Student: The starting design is an 80-residue minibinder against the type IV secretion system putative lipoprotein VirB7 from Pseudomonadota.

Starting binder: SNMSNDEQRFYYSTMLDALKEMKNLAKALLKATSSKDDKEEYKEMIKIFKKLIKILKKKFKEAIRRSNDSDSKEISRLLQ

Target: MKKYLLTAFFAVFLTACQTLPARGQAEKAQFDQAVSLYQAKNYAQAKQLFEQSTHMKAKRYLGLMYLNGEGVAKDKKQAFAYFKQASEQGDITSQYWLGFCCENGIGTAQNLTQAVGWYKKSAARGDHISQPAIEALKRLNVK

Predicted structure:
Amino acid sequence: MKKYLLTAFFAVFLTACQTLPARGQAEKAQFDQAVSLYQAKNYAQAKQLFEQSTHMKAKRYLGLMYLNGEGVAKDKKQAFAYFKQASEQGDITSQYWLGFCCENGIGTAQNLTQAVGWYKKSAARGDHISQPAIEALKRLNVK
Amino acid sequence: SNMSNDEQRFYYSTMLDALKEMKNLAKALLKATSSKDDKEEYKEMIKIFKKLIKILKKKFKEAIRRSNDSDSKEISRLLQ
Repeated sequence: MKKYLLTAFFAVFLTACQTLPARGQAEKAQFDQAVSLYQAKNYAQAKQLFEQSTHMKAKRYLGLMYLNGEGVAKDKKQAFAYFKQASEQGDITSQYWLGFCCENGIGTAQNLTQAVGWYKKSAARGDHISQPAIEALKRLNVK
Repeated sequence: SNMSNDEQRFYYSTMLDALKEMKNLAKALLKATSSKDDKEEYKEMIKIFKKLIKILKKKFKEAIRRSNDSDSKEISRLLQ
């Protein structure tokens, strides 16, 4: 009896996994559309799609929009919150922006220890994607 | 091999969440049962789920890393 329960659970899991490629393609297509609208400066529509997106980079774009007042009034606390969400999901560019916010007191009290921590996390990869964080650590005289 | 790095990231993340929930259910069933045969079955399932989670965590980290590769233009602008 319990053997069949676990077998049925696995069968349901595997059946659900068959839809994952299509769902992943839909997530990517929606995110790509949002980026295209953002690049065309159609900020209202881009914001709507970024808010609906489950893509980790969508939070970075929302952070930038609130930081720069793109389609919304500038809101430093909202920008910081979005960069933090993206950073915690592993977006290296958001880790740089979060460090930048901590260094300059944007949406949070200035905290150089936290800024260095986030820059080091962004810099850990060590290639061209890490370069903004690497330059920030050099400017702060951190090795 | 047809999936983009972003699609792979989504795929592995979703599978990881599902496997973690299945492991937690098996642990709960292990605590709730008095059947010796059922306990052994649940212990074996937890062991299998732990192994699969370990493999998928590695693939997920690799997919996140590759997803970050697409930021090259934005990085160039930041360095100006």

How does the binder sit on it?

Tutor: The modelling cannot place it with any confidence, so we begin without a reliable interface. All the structures we discuss are computed, and every effect on binding is a prediction drawn from them, not a measurement.

Student: What does p.Asp71Glu do?

Tutor: It is predicted to weaken binding. This mutation in the binder's second helix keeps the negative charge and lengthens the side chain by one carbon. Neither version docks convincingly, so contacts cannot explain the loss. The starting design remains the current lead.

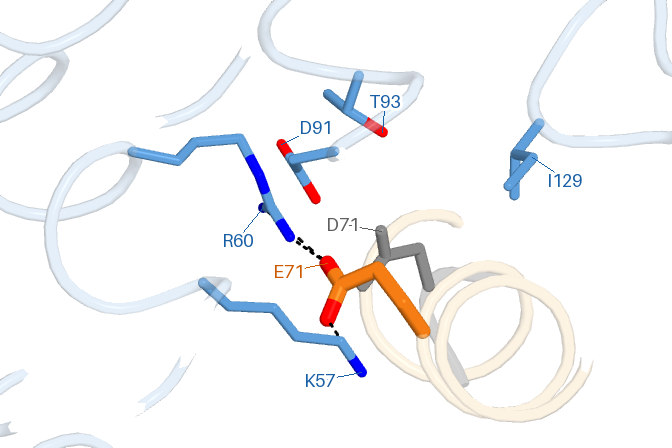
The p.Asp71Glu site, with the old side chain gray, the new one orange, and target residues including Lys57 and Arg60 blue. Throughout, dashed lines are the polar contacts of just the one model drawn; the text goes by what most predictions agree on, which may be fewer bonds.

Student: And p.Met45Ile?

Tutor: Computed binding goes up sharply, and this variant becomes the current lead. With methionine there is no dependable pose, whereas Ile45, in the second helix, nestles against target Leu5, Leu6 and Phe9. Isoleucine is branched and less flexible, so it plausibly fits this hydrophobic patch more firmly.

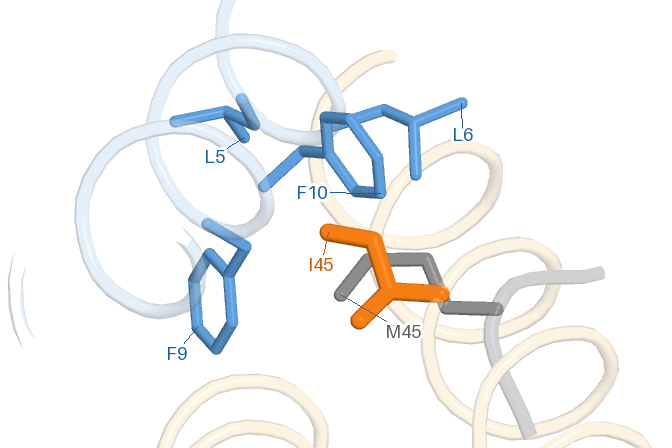
The p.Met45Ile site with target Leu5, Leu6 and Phe9.

Student: How does p.Arg9Tyr fare?

Tutor: Predicted affinity is about the same, so the current lead stands. In the first helix, Arg9 forms a salt bridge with target Glu27 and touches Met56. Tyrosine gives up that bridge, lies against target His55 and Met56, and hydrogen-bonds to the Met56 backbone. The gains and losses may simply cancel.

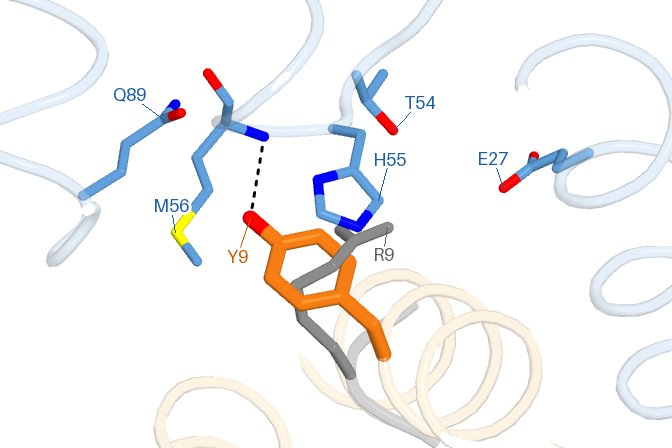
The p.Arg9Tyr site with target Glu27, His55 and Met56.

Student: What about p.Asp69Gln?

Tutor: It underperforms in silico and is dropped. Asp69, in the second helix, makes a salt bridge with target Arg125, while glutamine only grazes Arg125 and Ile129. The backbone of binder Ser72 also loses its hydrogen bond to target His128. Losing a well-placed polar partner for the arginine is a likely cost.

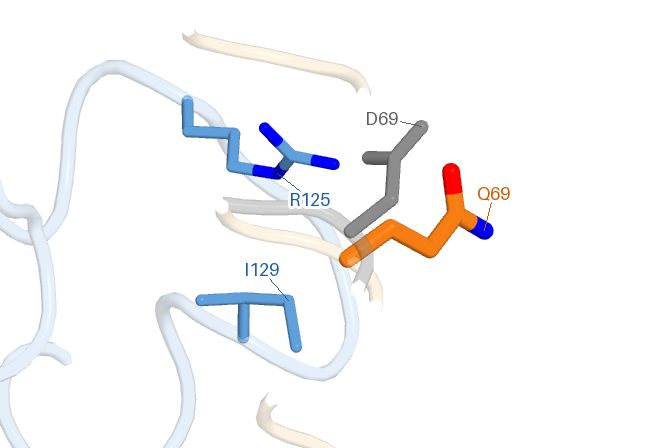
The p.Asp69Gln site with target Arg125 and Ile129.

Student: What happens with p.Ile75Tyr?

Tutor: It is expected to reduce affinity greatly, so isoleucine stays. Late in the second helix, Ile75 rests against target His128, Ile129 and Pro132; tyrosine keeps only Ile129. Nearby, binder Glu74 trades its salt bridge with target Arg60 for a hydrogen bond to Tyr61, and binder Asp71 and Ser72 lose hydrogen bonds. The ring is probably too bulky and displaces this stretch.

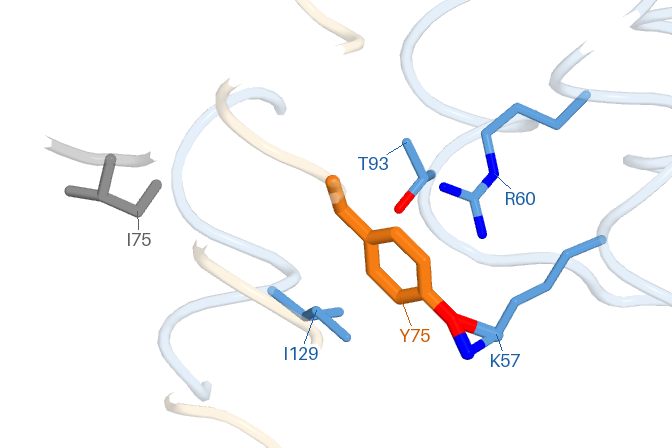
The p.Ile75Tyr site with target Arg60, Thr93 and Ile129, the old binder overlaid on the new pose.

Student: And p.Ile64Gln?

Tutor: Computed binding goes down, and the mutation is left behind. Ile64, in the second helix, touches target Met56 and Gly90. Glutamine keeps Met56 and hydrogen-bonds to the target's Gln89 backbone, but binder Asn68 loses its hydrogen bonds to the backbone of target Gly90 and Ile92, along with its packing against Ile92. That disturbance may outweigh the new bond.

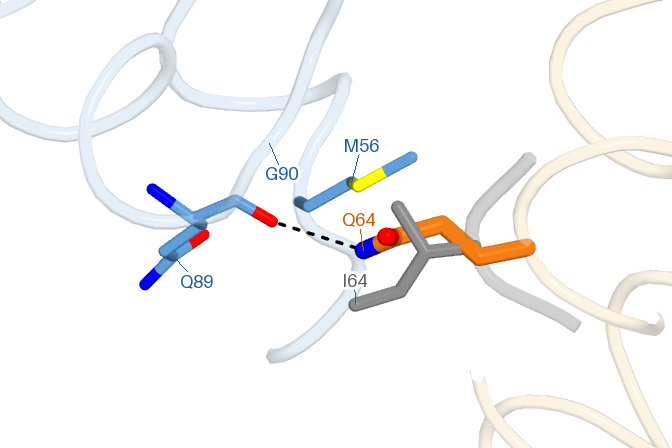
The p.Ile64Gln site with target Met56, Gln89 and Gly90.

Student: How does p.Ala18Ile compare?

Tutor: It is predicted to strengthen binding and is carried forward. Ala18, in the first helix, reaches only target Phe13, while isoleucine reaches Ala16 too. The larger side chain presumably buries more of this nonpolar helix face, although contacts also shift far away, around target His128.

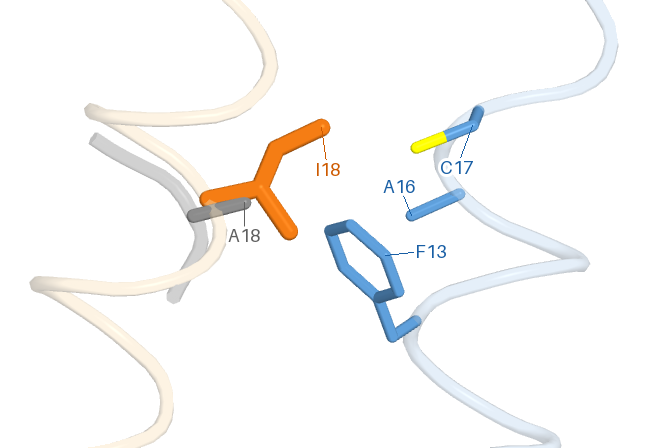
The p.Ala18Ile site with target Phe13, Ala16 and Cys17.

Student: What about p.Arg9Tyr + p.Thr14Asp?

Tutor: The pair outperforms the current lead in silico and takes its place. Tyr9 again exchanges the bridge to target Glu27 for contact with His55 and a hydrogen bond to the Met56 backbone. Further along the first helix, Thr14 touches target Leu20, whereas Asp14 forms a salt bridge with Arg23, though close to the like-charged Glu27. Binder Phe10 shifts from target Arg23 and Gly24 to Lys28 and Phe31. Tyr9 alone makes little difference on an earlier lead, and Asp14 is not tested without it, so the gain belongs to the combination.

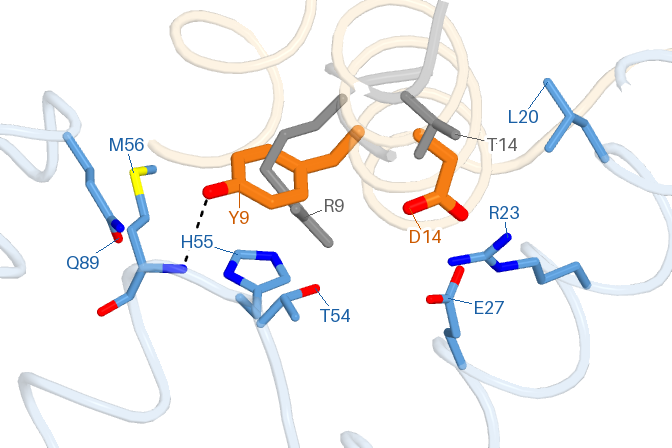
The p.Arg9Tyr + p.Thr14Asp sites with target Arg23, Glu27, His55 and Met56.

Student: What does p.Ile75Ala do?

Tutor: Computed binding hardly moves, and Ile75 is retained. Alanine keeps the contacts with target Ile129 and Pro132 and adds His128. Binder Ser76 gains a hydrogen bond to that histidine, while binder Glu74 loses its bridge to target Arg60. Set beside tyrosine, this suggests the site accepts a smaller side chain much more readily than a larger one.

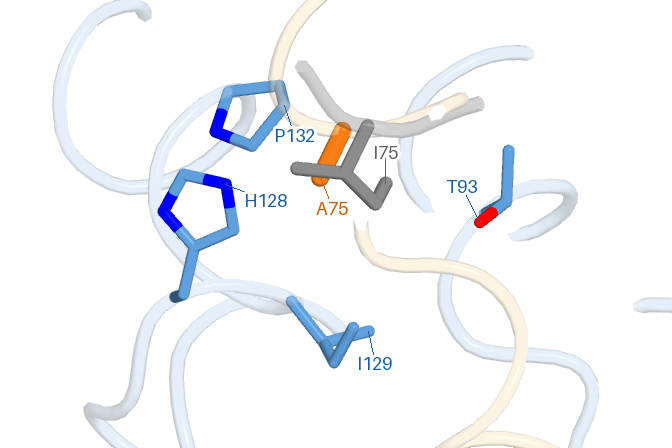
The p.Ile75Ala site with target His128, Ile129 and Pro132.

Student: And p.Ile64Lys?

Tutor: It is level with the current lead in silico and is not adopted. Like glutamine, lysine keeps target Met56, leaves Gly90 and bonds to the Gln89 backbone, so its own contacts do not explain the different result. Binder Asn68 might: it again loses its bond to target Gly90, but here holds on to Ile92 and gains a hydrogen bond to Asp91.

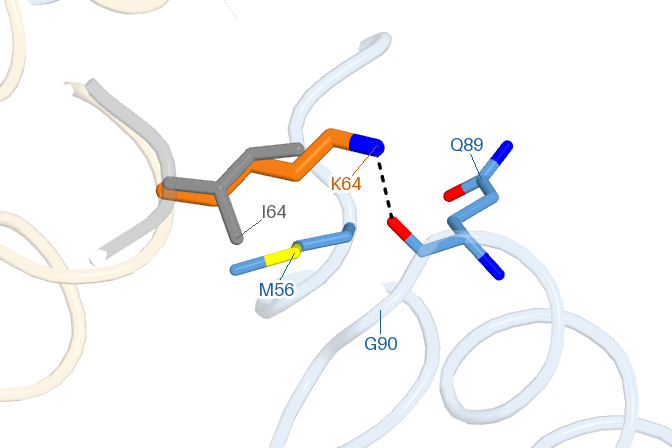
The p.Ile64Lys site with target Met56, Gln89 and Gly90.

Student: How does p.Asp14Arg fare?

Tutor: Expected affinity is essentially unchanged, so Asp14 stays. Aspartate pairs with target Arg23 and sits near Glu27. Arginine reverses this, bridging to Glu27 beside the like-charged Arg23, and it also touches target Leu20 and hydrogen-bonds to Thr54. With both charges nearby, either side chain probably meets a mixture of attraction and repulsion.

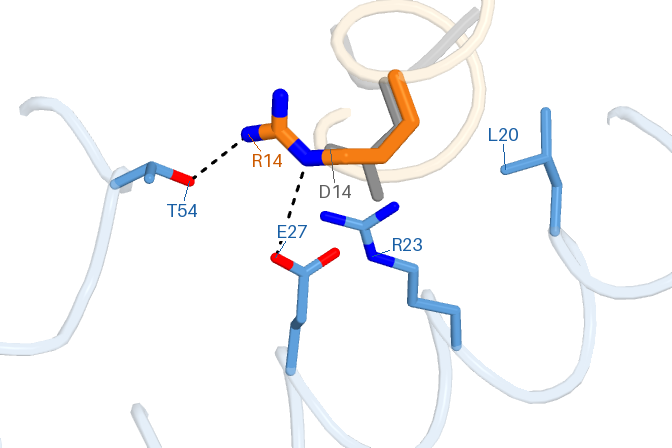
The p.Asp14Arg site with target Leu20, Arg23, Glu27 and Thr54.

Student: What happens with p.Asp69Asn?

Tutor: Predicted binding holds steady, and the current lead is kept. The salt bridge to target Arg125 becomes a hydrogen bond, and the binder no longer puts a negative charge beside target Asp127. Asparagine matches aspartate in length, unlike glutamine, so reach appears to matter more here than charge.

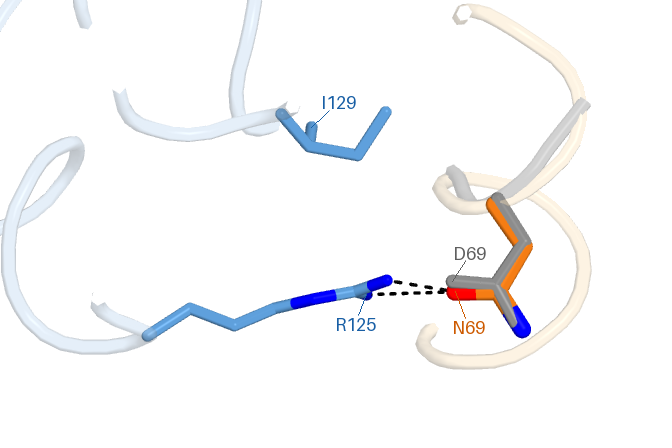
The p.Asp69Asn site with target Arg125 and Ile129.

Student: And p.Tyr11Asn + p.Phe49Glu?

Tutor: Together they are expected to reduce affinity, and neither is kept. In the first helix, Tyr11 lies against target Leu20 and Pro21, which asparagine merely brushes. In the second, Glu49 still meets target Phe9, but offers a charge where Phe49 offers a ring. Binder Met15 and Leu25 also lose contact with target Phe13 and Phe9, respectively. Either mutation could erode hydrophobic packing, and their effects cannot be separated.

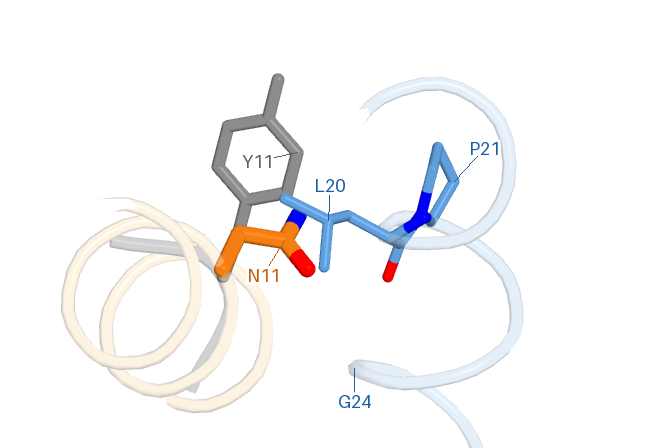
The p.Tyr11Asn site with target Leu20, Pro21 and Gly24.

Student: What about p.Asp14Ser?

Tutor: There is no appreciable change in computed binding, so the current lead stands. Serine gives up the salt bridge with target Arg23 and touches Leu20 instead, while binder Ser72 and Ser76 gain hydrogen bonds to target His128. The bridge therefore seems dispensable, and is unlikely by itself to explain the gain from p.Arg9Tyr + p.Thr14Asp.

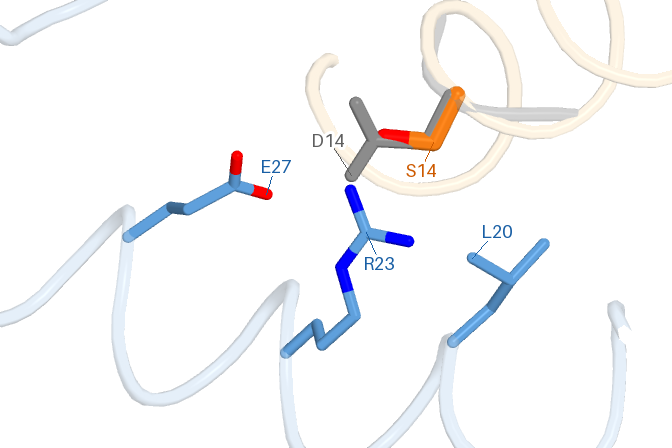
The p.Asp14Ser site with target Leu20, Arg23 and Glu27.

Student: How does p.Ser72Lys compare?

Tutor: It performs much the same in silico, and serine remains. Ser72, in the second helix, hydrogen-bonds to target His128. Lysine bonds to that histidine through its backbone and lays its long side chain against target His128 and Ile129. The added contact may only offset the cost of restraining a flexible residue.

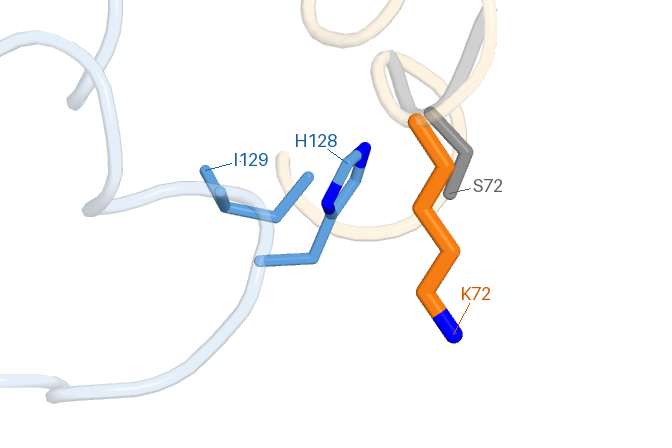
The p.Ser72Lys site with target His128 and Ile129.

Student: What does p.Ile18Phe do?

Tutor: Predicted affinity stays about where it is, so isoleucine is kept. In the current lead, Ile18 touches target Phe13, Ala16 and Leu20. Phenylalanine swaps Leu20 for Val12, and binder Met22 loses contact with target Phe13. The ring seems to redistribute hydrophobic packing without improving it.

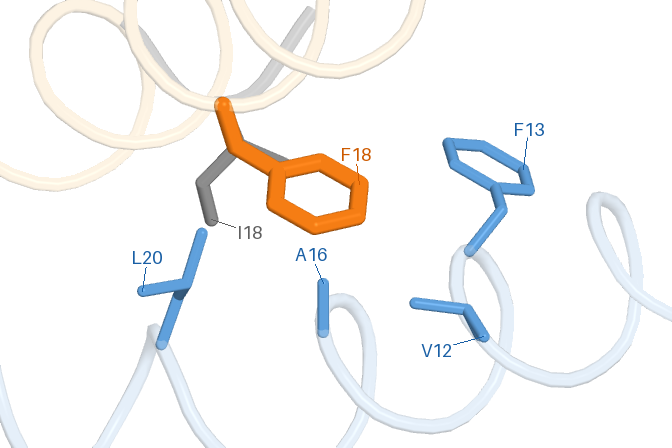
The p.Ile18Phe site with target Val12, Phe13, Ala16 and Leu20.

Student: Which design comes out best overall?

Tutor: The one carrying p.Arg9Tyr + p.Thr14Asp + p.Ala18Ile + p.Met45Ile. It far outperforms the starting design in silico, and its interface is modelled with confidence.

Final binder: SNMSNDEQYFYYSDMLDILKEMKNLAKALLKATSSKDDKEEYKEIIKIFKKLIKILKKKFKEAIRRSNDSDSKEISRLLQ

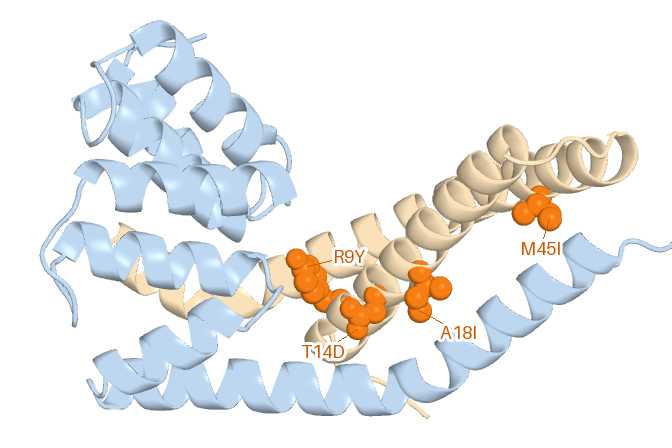
The whole final complex, with the target pale blue, the binder pale orange and the side chains that differ from the start as orange spheres.

Student: So what does this target want from a binder?

Tutor: Above all, the predictions favor hydrophobic cover for the target's N-terminal stretch, from Leu5 to Pro21. Binder Ile45 gives the large computed gain, and position 18 suits a substantial nonpolar residue, either isoleucine or phenylalanine. Binder Tyr11, Met15, Met22 and Phe49 extend that surface. Nearby, binder Tyr9 and Phe10 set their rings against target His55. Tyr9 is favored together with a change at position 14, where aspartate, arginine and serine serve about equally.

At the binder's other end, the predictions favor a short polar residue at 69, aspartate or asparagine, facing target Arg125, and a compact nonpolar one at 75, facing target Ile129 and Pro132. Position 64 accepts isoleucine or lysine, both of which leave binder Asn68 against target Ile92, and position 72 accepts serine or lysine. The predictions argue most strongly against tyrosine at 75, and also against glutamine at 64 or 69, making 11 and 49 polar together, and, at least in the starting design, glutamate at 71.